Engineering an antibody Fv against a PIN family toxin

The target is a putative PIN family toxin component of a toxin-antitoxin system from the Terrabacteria group: MRVVPDTNVLVSAIVFRGPPGQLVELAAEGYLVLVLSPPPIDELREVLRRKFGFSDAAAYHAETLLRRISVVVEPQREVAIIREDPEDNRVLEAALAGDADIIVSGDRHLLGLGKFGAVPVMSPRELLDKIVPDT

The starting binder is an antibody Fv: VH: EVQLVESGGGLVQPGGSLRLSCAASGFILSFYNMHWVRQAPGKGLEWVGLILQLKDETIYDPKFQDRATISADNSKNTAYLQMNSLRAEDTAVYYCARYGHLSIKYWGQGTLVTVSS VL: DIQMTQSPSSLSASVGDRVTITCRASRDIYNELNWYQQKPGKAPKVLIYYASLLIEGVPSRFSGSGSGTDYTLTISSLQPEDFATYYCLQIYSDPYTFGQGTKVEIK

Modelled complex:
């Protein structure tokens, strides 16, 4: 199951525990596949340093761990479906490039889209509530 | 490997009902977007609807809304299409399919439903 | 509902020919269009997604192009195994709608 998170999900996973952190743990254990593209990863480092006071070394370490457990893709097609916040289209571009099954976000424009094609947009909490223990 | 096997087709009288089954293997059914598509003999493809359990959603083409029900039994890893008030024009091969790669990607072999007196 | 108008309904071609099939949507579908191939007695097989992206394992002689309401499937050099019926599908808006199909026959 291939999952594309937005930057805020990645930030929350690293800075706070909770549902975003649990999704990253599931990916590290091989129960799902995180799909990332460079722009959210670059933004992640900047947010960790600027807003959460991470040292350069700590932010680099966090990025390195995420890259290690993820599939990094290079979007080759532009998507321009979301007009209210054009940066949210970068998440859709990653979903397209990475053959996403699910997009995970807390962003109201992405959640308000509901689906990209038939790829659902879900919050971290919503997805975790649907993922049952290994059966 | 992803596999889908439809069953439950056959001869049905006009006004009757039937339930088609789609047995899935190689993936957890409840994590994926499942579709039903039909094709009348010698005709084109027609989308019937979908179930998306991750969102608790079931969506139908309006022409089937009042007489079709798509459901799933996760303990059997099986999806269902219930059709009621069948007519001759409902004669078709019915496919179940799983979504992937922004497409309806993985298809079963189909099951034939014939509606005839 | 979005209507998909596919043309031609059928065509005859020889091995090696360049074949072009078009789909027109009744409104913008933002490249959320698939192309399918179907052979008699078989389930459809997706060839192209997001208007132009090739499904893994599909031969490179298949290509998709277009945007907005107008989309095209091209087979650059028709092979014997390409004689089939082709369908477009829009997945932008519920209900999902197929074009009526294009039958590609040997000349």
């Amino acid at each position: 199951m291939r999952v594309v998170p937005d930057t805020n999900v990645l930030v929350s996973a690293i800075v706070f525990r909770g549902p975003p952190g649990q999704l990253v743990e599931l990916a590290a254990e091989g129960y799902l596949v995180l799909v990332l593209s460079p722009p959210p990863i670059d933004e992640l480092r900047e947010v960790l340093r600027r807003k959460f006071g991470f040292s350069d070394a700590a932010a680099y370490h966090a990025e390195t761990l995420l890259r290690r457990i993820s599939v990094v893709v290079e979007p080759q097609r532009e998507v321009a479906i979301i007009r209210e916040d054009p940066e949210d289209n970068r998440v859709l571009e990653a979903a397209l490039a990475g053959d996403a099954d699910i997009i995970v976000s807390g962003d109201r424009h992405l959640l308000g889209l509901g689906k990209f094609g038939a790829v659902p947009v879900m919050s971290p909490r919503e997805l975790l509530d649907k993922i049952v223990p290994d059966t | 490997e992803v596999q889908l096997v439809e069953s439950g087709g056959g001869l049905v009288q006009p006004g009757g009902s039937l339930r088609l089954s789609c047995a899935a293997s190689g993936f957890i059914l409840s994590f994926y977007n499942m579709h039903w598509v039909r094709q009348a003999p010698g005709k084109g493809l027609e989308w019937v609807g979908l179930i998306l359990q991750l969102k608790d959603e079931t969506i139908y083409d309006p022409k089937f809304q009042d007489r079709a029900t798509i459901s799933a039994d996760n303990s059997k890893n099986t999806a269902y299409l219930q059709m009621n008030s069948l007519r001759a024009e409902d004669t078709a091969v019915y496919y179940c399919a799983r979504y992937g790669h922004l497409s309806i990607k993985y298809w079963g072999q189909g099951t034939l439903v014939t509606v005839s007196s | 509902d979005i209507q998909m108008t596919q043309s031609p309904s059928s065509l005859s071609a020889s091995v090696g020919d360049r074949v072009t099939i078009t789909c027109r949507a009744s409104r913008d579908i933002y490249n959320e269009l698939n192309w399918y191939q179907q052979k008699p007695g078989k389930a459809p097989k997706v060839l192209i997604y997001y208007a132009s992206l090739l499904i893994e394992g599909v031969p490179s002689r298949f290509s998709g192009s277009g945007s907005g309401t107008d989309y095209t499937l091209t087979i650059s050099s028709l092979q014997p195994e390409d004689f089939a019926t082709y369908y477009c599908l829009q997945i932008y808006s519920d209900p999902y709608t197929f074009g009526q199909g294009t039958k590609v026959e040997i000349k």

Numbering is sequential along each chain. Binder residues are labelled heavy or light, and all others belong to the target. The structures are predictions, and every binding outcome is inferred from them rather than measured.

The heavy chain meets the acidic Asp99 and Asp101, the exposed backbone of Ala118, and a largely nonpolar surface including Ile102, Pro120 and Met122. The light chain covers Arg77, Leu96 and the loop from Lys115 to Gly117. The starting design serves as the first lead.

1. The first variant is heavy Gly100Ser + light Ile55Met + light Tyr96Phe. Of the old residues, only the tyrosine makes steady contact, hydrogen bonding to the Gly117 backbone. Once these mutations are made, the binder is predicted to bind more tightly, and it becomes the current lead. The serine hydrogen bonds to Asp99, the phenylalanine rests against Ala118, and the methionine makes no lasting contact. Heavy His101 adds a backbone hydrogen bond to Asp99. Better engagement of that carboxylate may outweigh the lost bond, though no mutation is isolated.

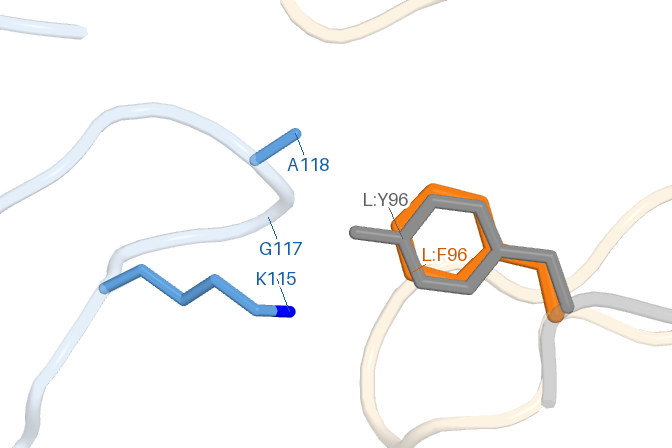
Light Tyr96Phe is shown near Lys115, Gly117 and Ala118, with the old side chain gray, the new one orange and target residues blue. Throughout, dashed lines are the polar contacts of just the one model drawn; the discussion ignores those that don't recur across predictions.

2. Heavy His101Arg + light Leu53Tyr + light Ile91Leu alters residues that touch, respectively, Asp99, the Arg77 and Leu96 pair, and Gly117. After these mutations, the modelled binder holds the target far more loosely than the current lead, which stays. The arginine forms a salt bridge with Asp99 and the tyrosine bonds to the Arg77 backbone, while the leucine only grazes Gly117. These mostly reasonable contacts do not explain so large a loss.

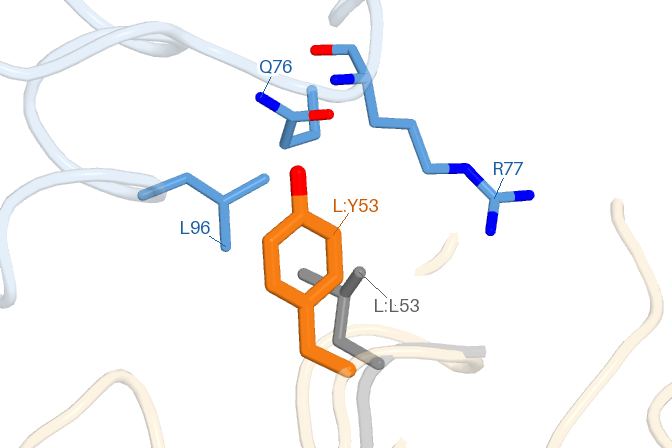
Light Leu53Tyr is shown with Gln76, Arg77 and Leu96.

3. Heavy Asn33Val + light Leu53His replaces an asparagine bonded to the Ala118 backbone and a leucine lying against Arg77 and Leu96. The variant is expected to lose affinity and is set aside. Valine touches Ala118 but has no side-chain group for hydrogen bonding, and histidine keeps only the Arg77 contact. Either loss could be responsible.

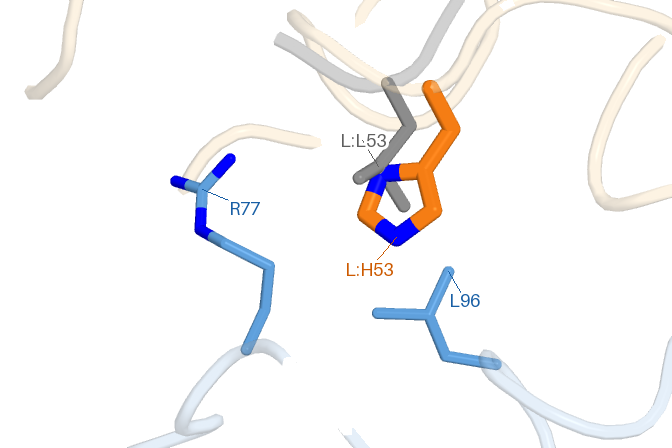
Light Leu53His is shown beside Arg77 and Leu96.

4. Heavy Asn33Thr + heavy Leu52Met changes the same asparagine and a leucine that touches Pro120. Computed against the current lead, the outcome is positive for binding, and both mutations are kept. Threonine, branched like valine but bearing a hydroxyl, both packs against Ala118 and bonds to its backbone. The flexible methionine spans Lys115 and Pro120, and heavy Lys55 gains a bond to the Gly114 backbone. Together these gains seem to outweigh some lost light-chain packing.

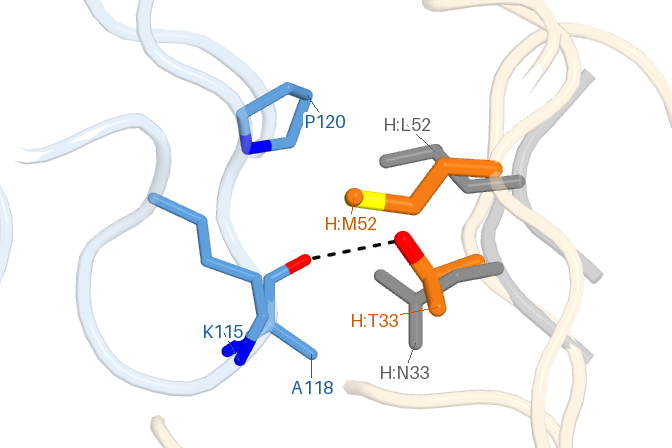
Heavy Asn33Thr + heavy Leu52Met is shown with Lys115, Ala118 and Pro120.

5. In heavy His35Gln + heavy Ser100Lys, the old histidine only brushes Ala118, and the serine by now scarcely reaches Asp99. Set against the current lead, the variant shows superior predicted binding and takes its place. The glutamine remains marginal, whereas the lysine lies against Asp99 and forms salt bridges with both Asp99 and Asp101. A positive charge shared by neighbouring carboxylates is the likeliest explanation, although the lysine is not tested alone.

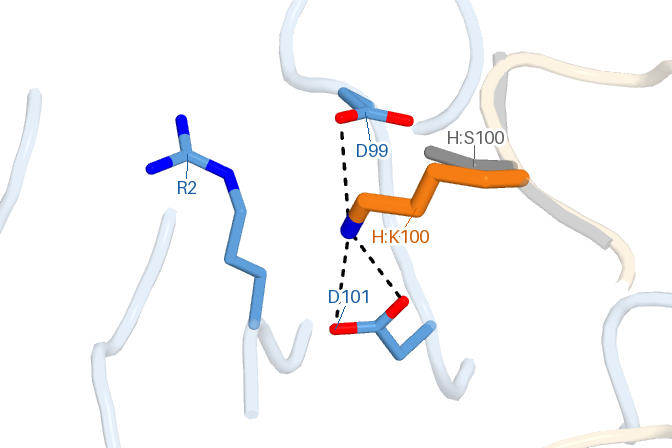
Heavy Ser100Lys is shown with Arg2, Asp99 and Asp101.

6. Heavy Thr33Asp + heavy Met52Phe + heavy Lys100Gly changes the threonine at Ala118, the methionine across Lys115 and Pro120, and the lysine at the aspartates. With these mutations, predicted binding weakens sharply, and the current lead stands. The binder cannot be placed reliably, so its contacts are unknown. Glycine cannot form the salt bridges, and aspartate may be a poor partner for the Ala118 backbone.

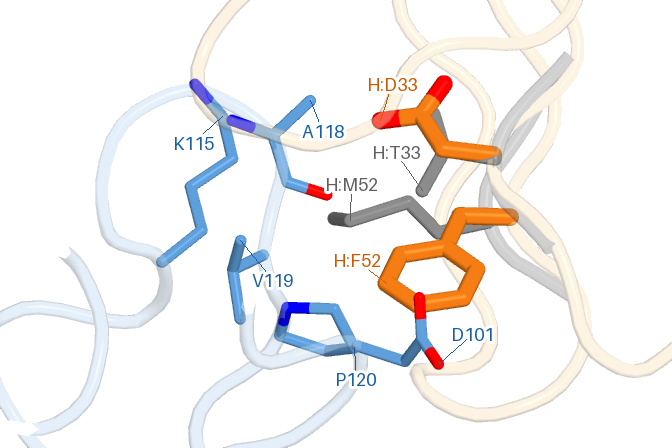
Heavy Met52Phe + heavy Thr33Asp is laid onto the earlier design's pose, near Lys115, Ala118 and Pro120.

7. Light Glu32Gln + light Ile91Val changes a glutamate that touches Ile81 and Phe116 and bonds to the Gly117 backbone, along with an isoleucine again resting on Gly117. Once both are introduced, the binder is predicted to bind about as before, so neither is kept. Glutamine retains only Phe116, and valine hardly reaches Gly117. Light Phe96 now meets Gly117, which may compensate.

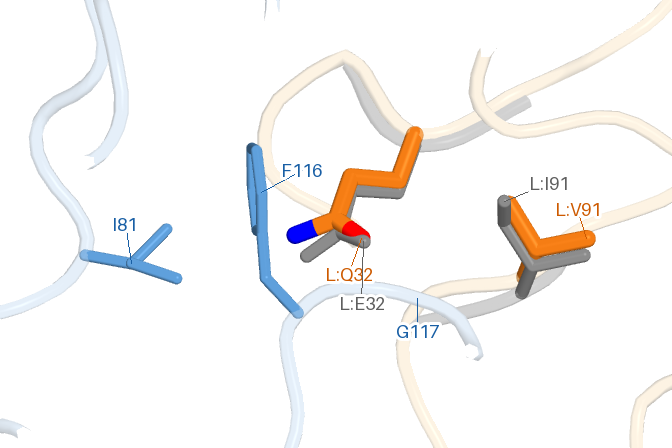
Light Glu32Gln + light Ile91Val is shown with Ile81, Phe116 and Gly117.

8. Heavy Tyr32Phe + heavy Lys100Arg replaces a tyrosine lying against Asp101 and the lysine bridging both aspartates. After these mutations, the modelled binder holds the target more loosely than the current lead, which is retained. Phenylalanine preserves the packing. Arginine pairs with Asp99 but loses Asp101 and comes close to Arg2. Its broader charged group probably fits less well here, trading a salt bridge for repulsion, though the missing tyrosine hydroxyl may also matter.

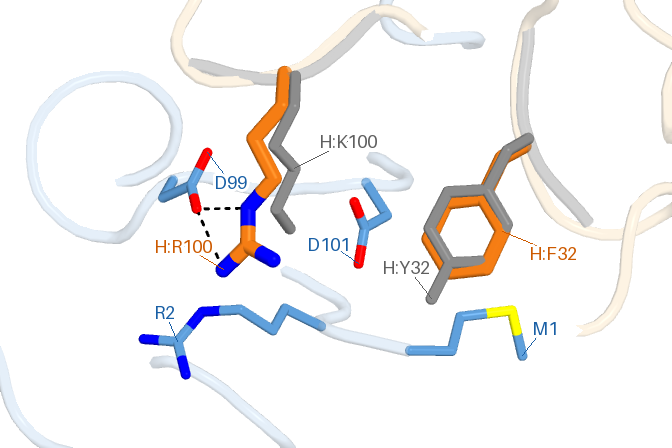
Heavy Lys100Arg + heavy Tyr32Phe is shown with Met1, Arg2, Asp99 and Asp101.

9. Next comes heavy His101Tyr + light Tyr50Ile + light Asp94Gln. The old histidine bonds to Asp99, the tyrosine touches Arg77 and Leu96 and bonds to the Glu78 backbone, and the aspartate pairs with Lys115. The variant is expected to lose a great deal of affinity and is dropped. No dependable pose emerges. Disturbing several separate polar anchors at once is a plausible cause, but their shares cannot be separated.

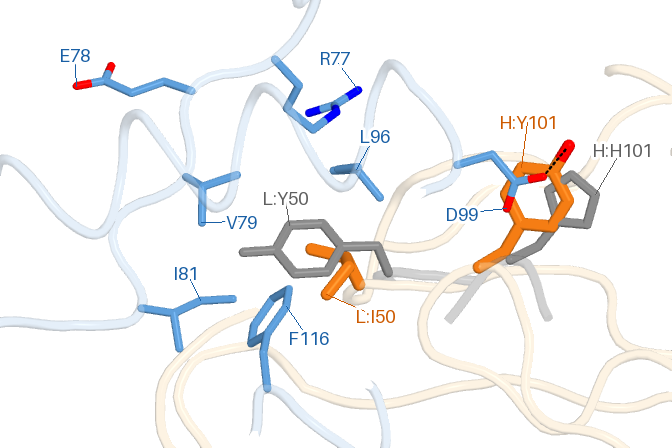
Light Tyr50Ile + heavy His101Tyr is shown with Arg77, Glu78, Leu96 and Asp99.

10. Heavy Gln35His + light Glu32Gly reverts a residue at the fringe of Ala118 and removes the side chain contacting Ile81, Phe116 and Gly117. Computed against the current lead, the outcome is about flat for binding, and the lead is unchanged. The histidine stays peripheral and the glycine makes no steady contact, but light Tyr50 picks up Val79 and Phe116, and light Tyr92 picks up Ile81. As in variant 7, the glutamate appears dispensable, perhaps because its neighbours fill in.

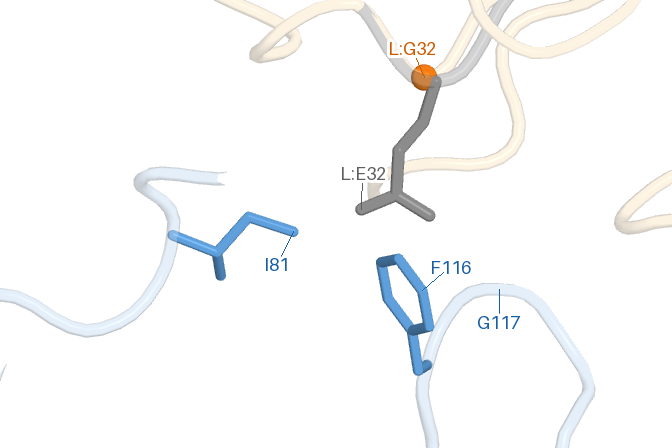
Light Glu32Gly is shown beside Ile81, Phe116 and Gly117.

11. Heavy Phe31Tyr + light Tyr50Ile + light Leu53Lys changes a ring touching Met1 and Ile131 and two residues covering Arg77 and Leu96. Set against the current lead, the variant shows far inferior predicted binding and is discarded. The new tyrosine keeps the old ring's contacts. Isoleucine still meets Arg77 and Leu96 but loses the Glu78 bond, while lysine leaves Arg77 and only skims Leu96. The lost bond and a positive charge introduced near Arg77 are both plausible causes, as is a shift of heavy Lys100 toward Arg2.

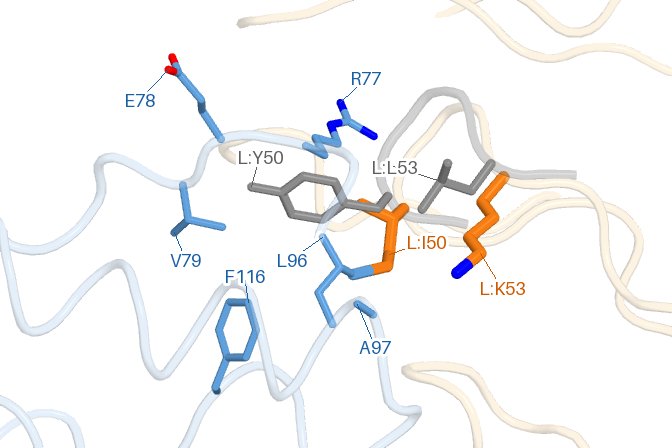
Light Tyr50Ile + light Leu53Lys is shown with Arg77, Glu78, Val79 and Leu96.

12. Heavy Leu102Ala shortens a side chain that lies against Leu96 and Phe116. With this single mutation, predicted binding improves, and the variant becomes the current lead. Alanine makes only glancing contact with Leu96, but light Tyr50 regains a backbone hydrogen bond to Arg77 that disappeared in variant 5. The smaller residue may let the light chain settle better, suggesting that a side chain can touch the target and still be in the way.

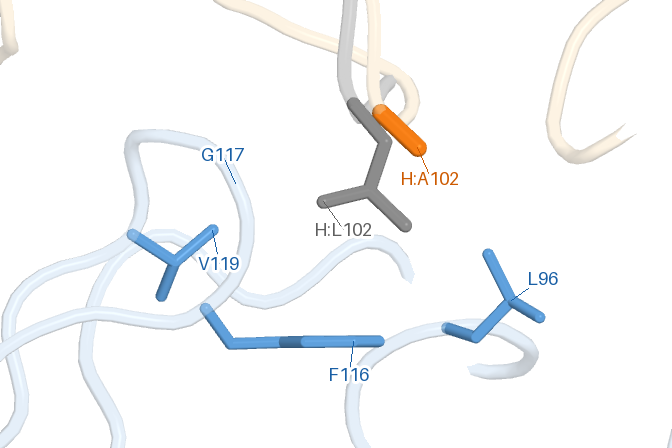
Heavy Leu102Ala is shown with Leu96, Phe116, Gly117 and Val119.

13. Heavy Tyr32Gln + light Tyr92Phe replaces tyrosines resting on Asp101 and Ile81, respectively. Once these mutations are made, the binder is predicted to bind much as before, and the current lead remains. Glutamine hydrogen bonds to Asp101, while phenylalanine nearly loses Ile81 and heavy Lys100 stops packing against Asp99. The gain and the losses may cancel.

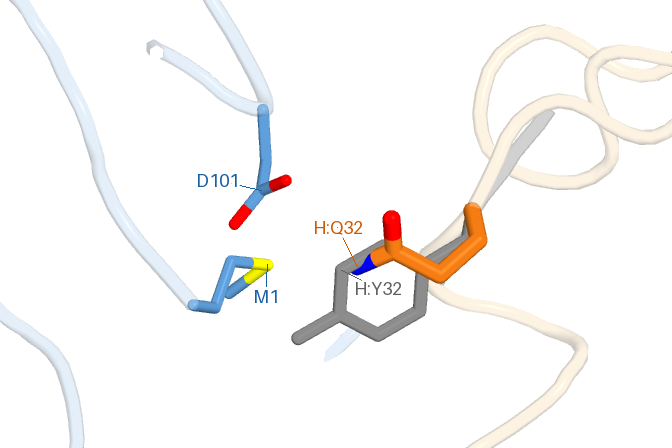
Heavy Tyr32Gln is shown beside Met1 and Asp101.

14. Heavy Tyr32Pro + light Tyr50Arg changes the tyrosine at Asp101 and the one now engaging Arg77, Glu78, Val79 and Leu96. After these mutations, the binder is predicted to hold the target far more loosely than the current lead, which stays. Its placement is too uncertain to assign contacts. The arginine may be repelled by Arg77, and proline may distort the first heavy-chain binding loop.

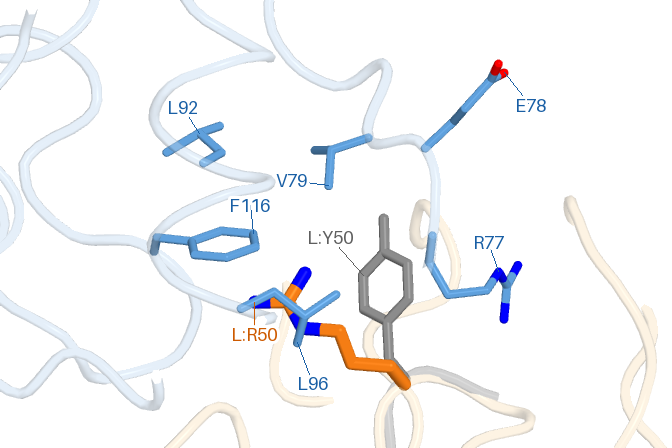
Light Tyr50Arg is laid onto the earlier design's pose, near Arg77, Glu78, Val79 and Leu96.

The best design overall is variant 12, which carries heavy Asn33Thr + His35Gln + Leu52Met + Gly100Lys + Leu102Ala and light Ile55Met + Tyr96Phe. It is predicted to bind far better than the start, with a confidently modelled interface.

Its sequence is: VH: EVQLVESGGGLVQPGGSLRLSCAASGFILSFYTMQWVRQAPGKGLEWVGLIMQLKDETIYDPKFQDRATISADNSKNTAYLQMNSLRAEDTAVYYCARYKHASIKYWGQGTLVTVSS VL: DIQMTQSPSSLSASVGDRVTITCRASRDIYNELNWYQQKPGKAPKVLIYYASLLMEGVPSRFSGSGSGTDYTLTISSLQPEDFATYYCLQIYSDPFTFGQGTKVEIK

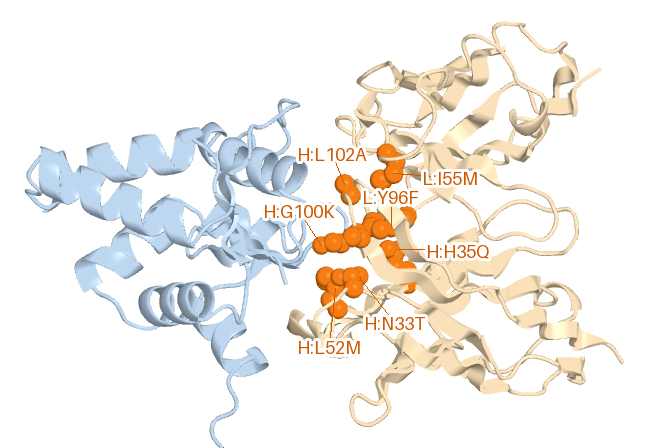
The final complex is shown with the target pale blue, the binder pale orange and side chains that differ from the start as orange spheres.

The predictions favor a binder that engages Asp99 and Asp101, with lysine at heavy 100 reaching both and histidine at heavy 101 bonding to Asp99. Along Lys115 to Pro120, they favor a small neutral hydrogen bonder such as threonine at heavy 33 and a flexible nonpolar methionine at heavy 52, accompanied by light Asp94 and light Phe96. Around Arg77 and Leu96, they favor tyrosine at light 50, leucine at light 53 and a small side chain at heavy 102, the only preference isolated by a single mutation.

Heavy 35 and light 32 appear tolerant, and heavy 32 accepts glutamine. Judging from combined mutations, the changes to avoid are positive charges facing Arg77, isoleucine at light 50, arginine or glycine at heavy 100, larger residues at heavy 101, valine or aspartate at heavy 33, and proline at heavy 32.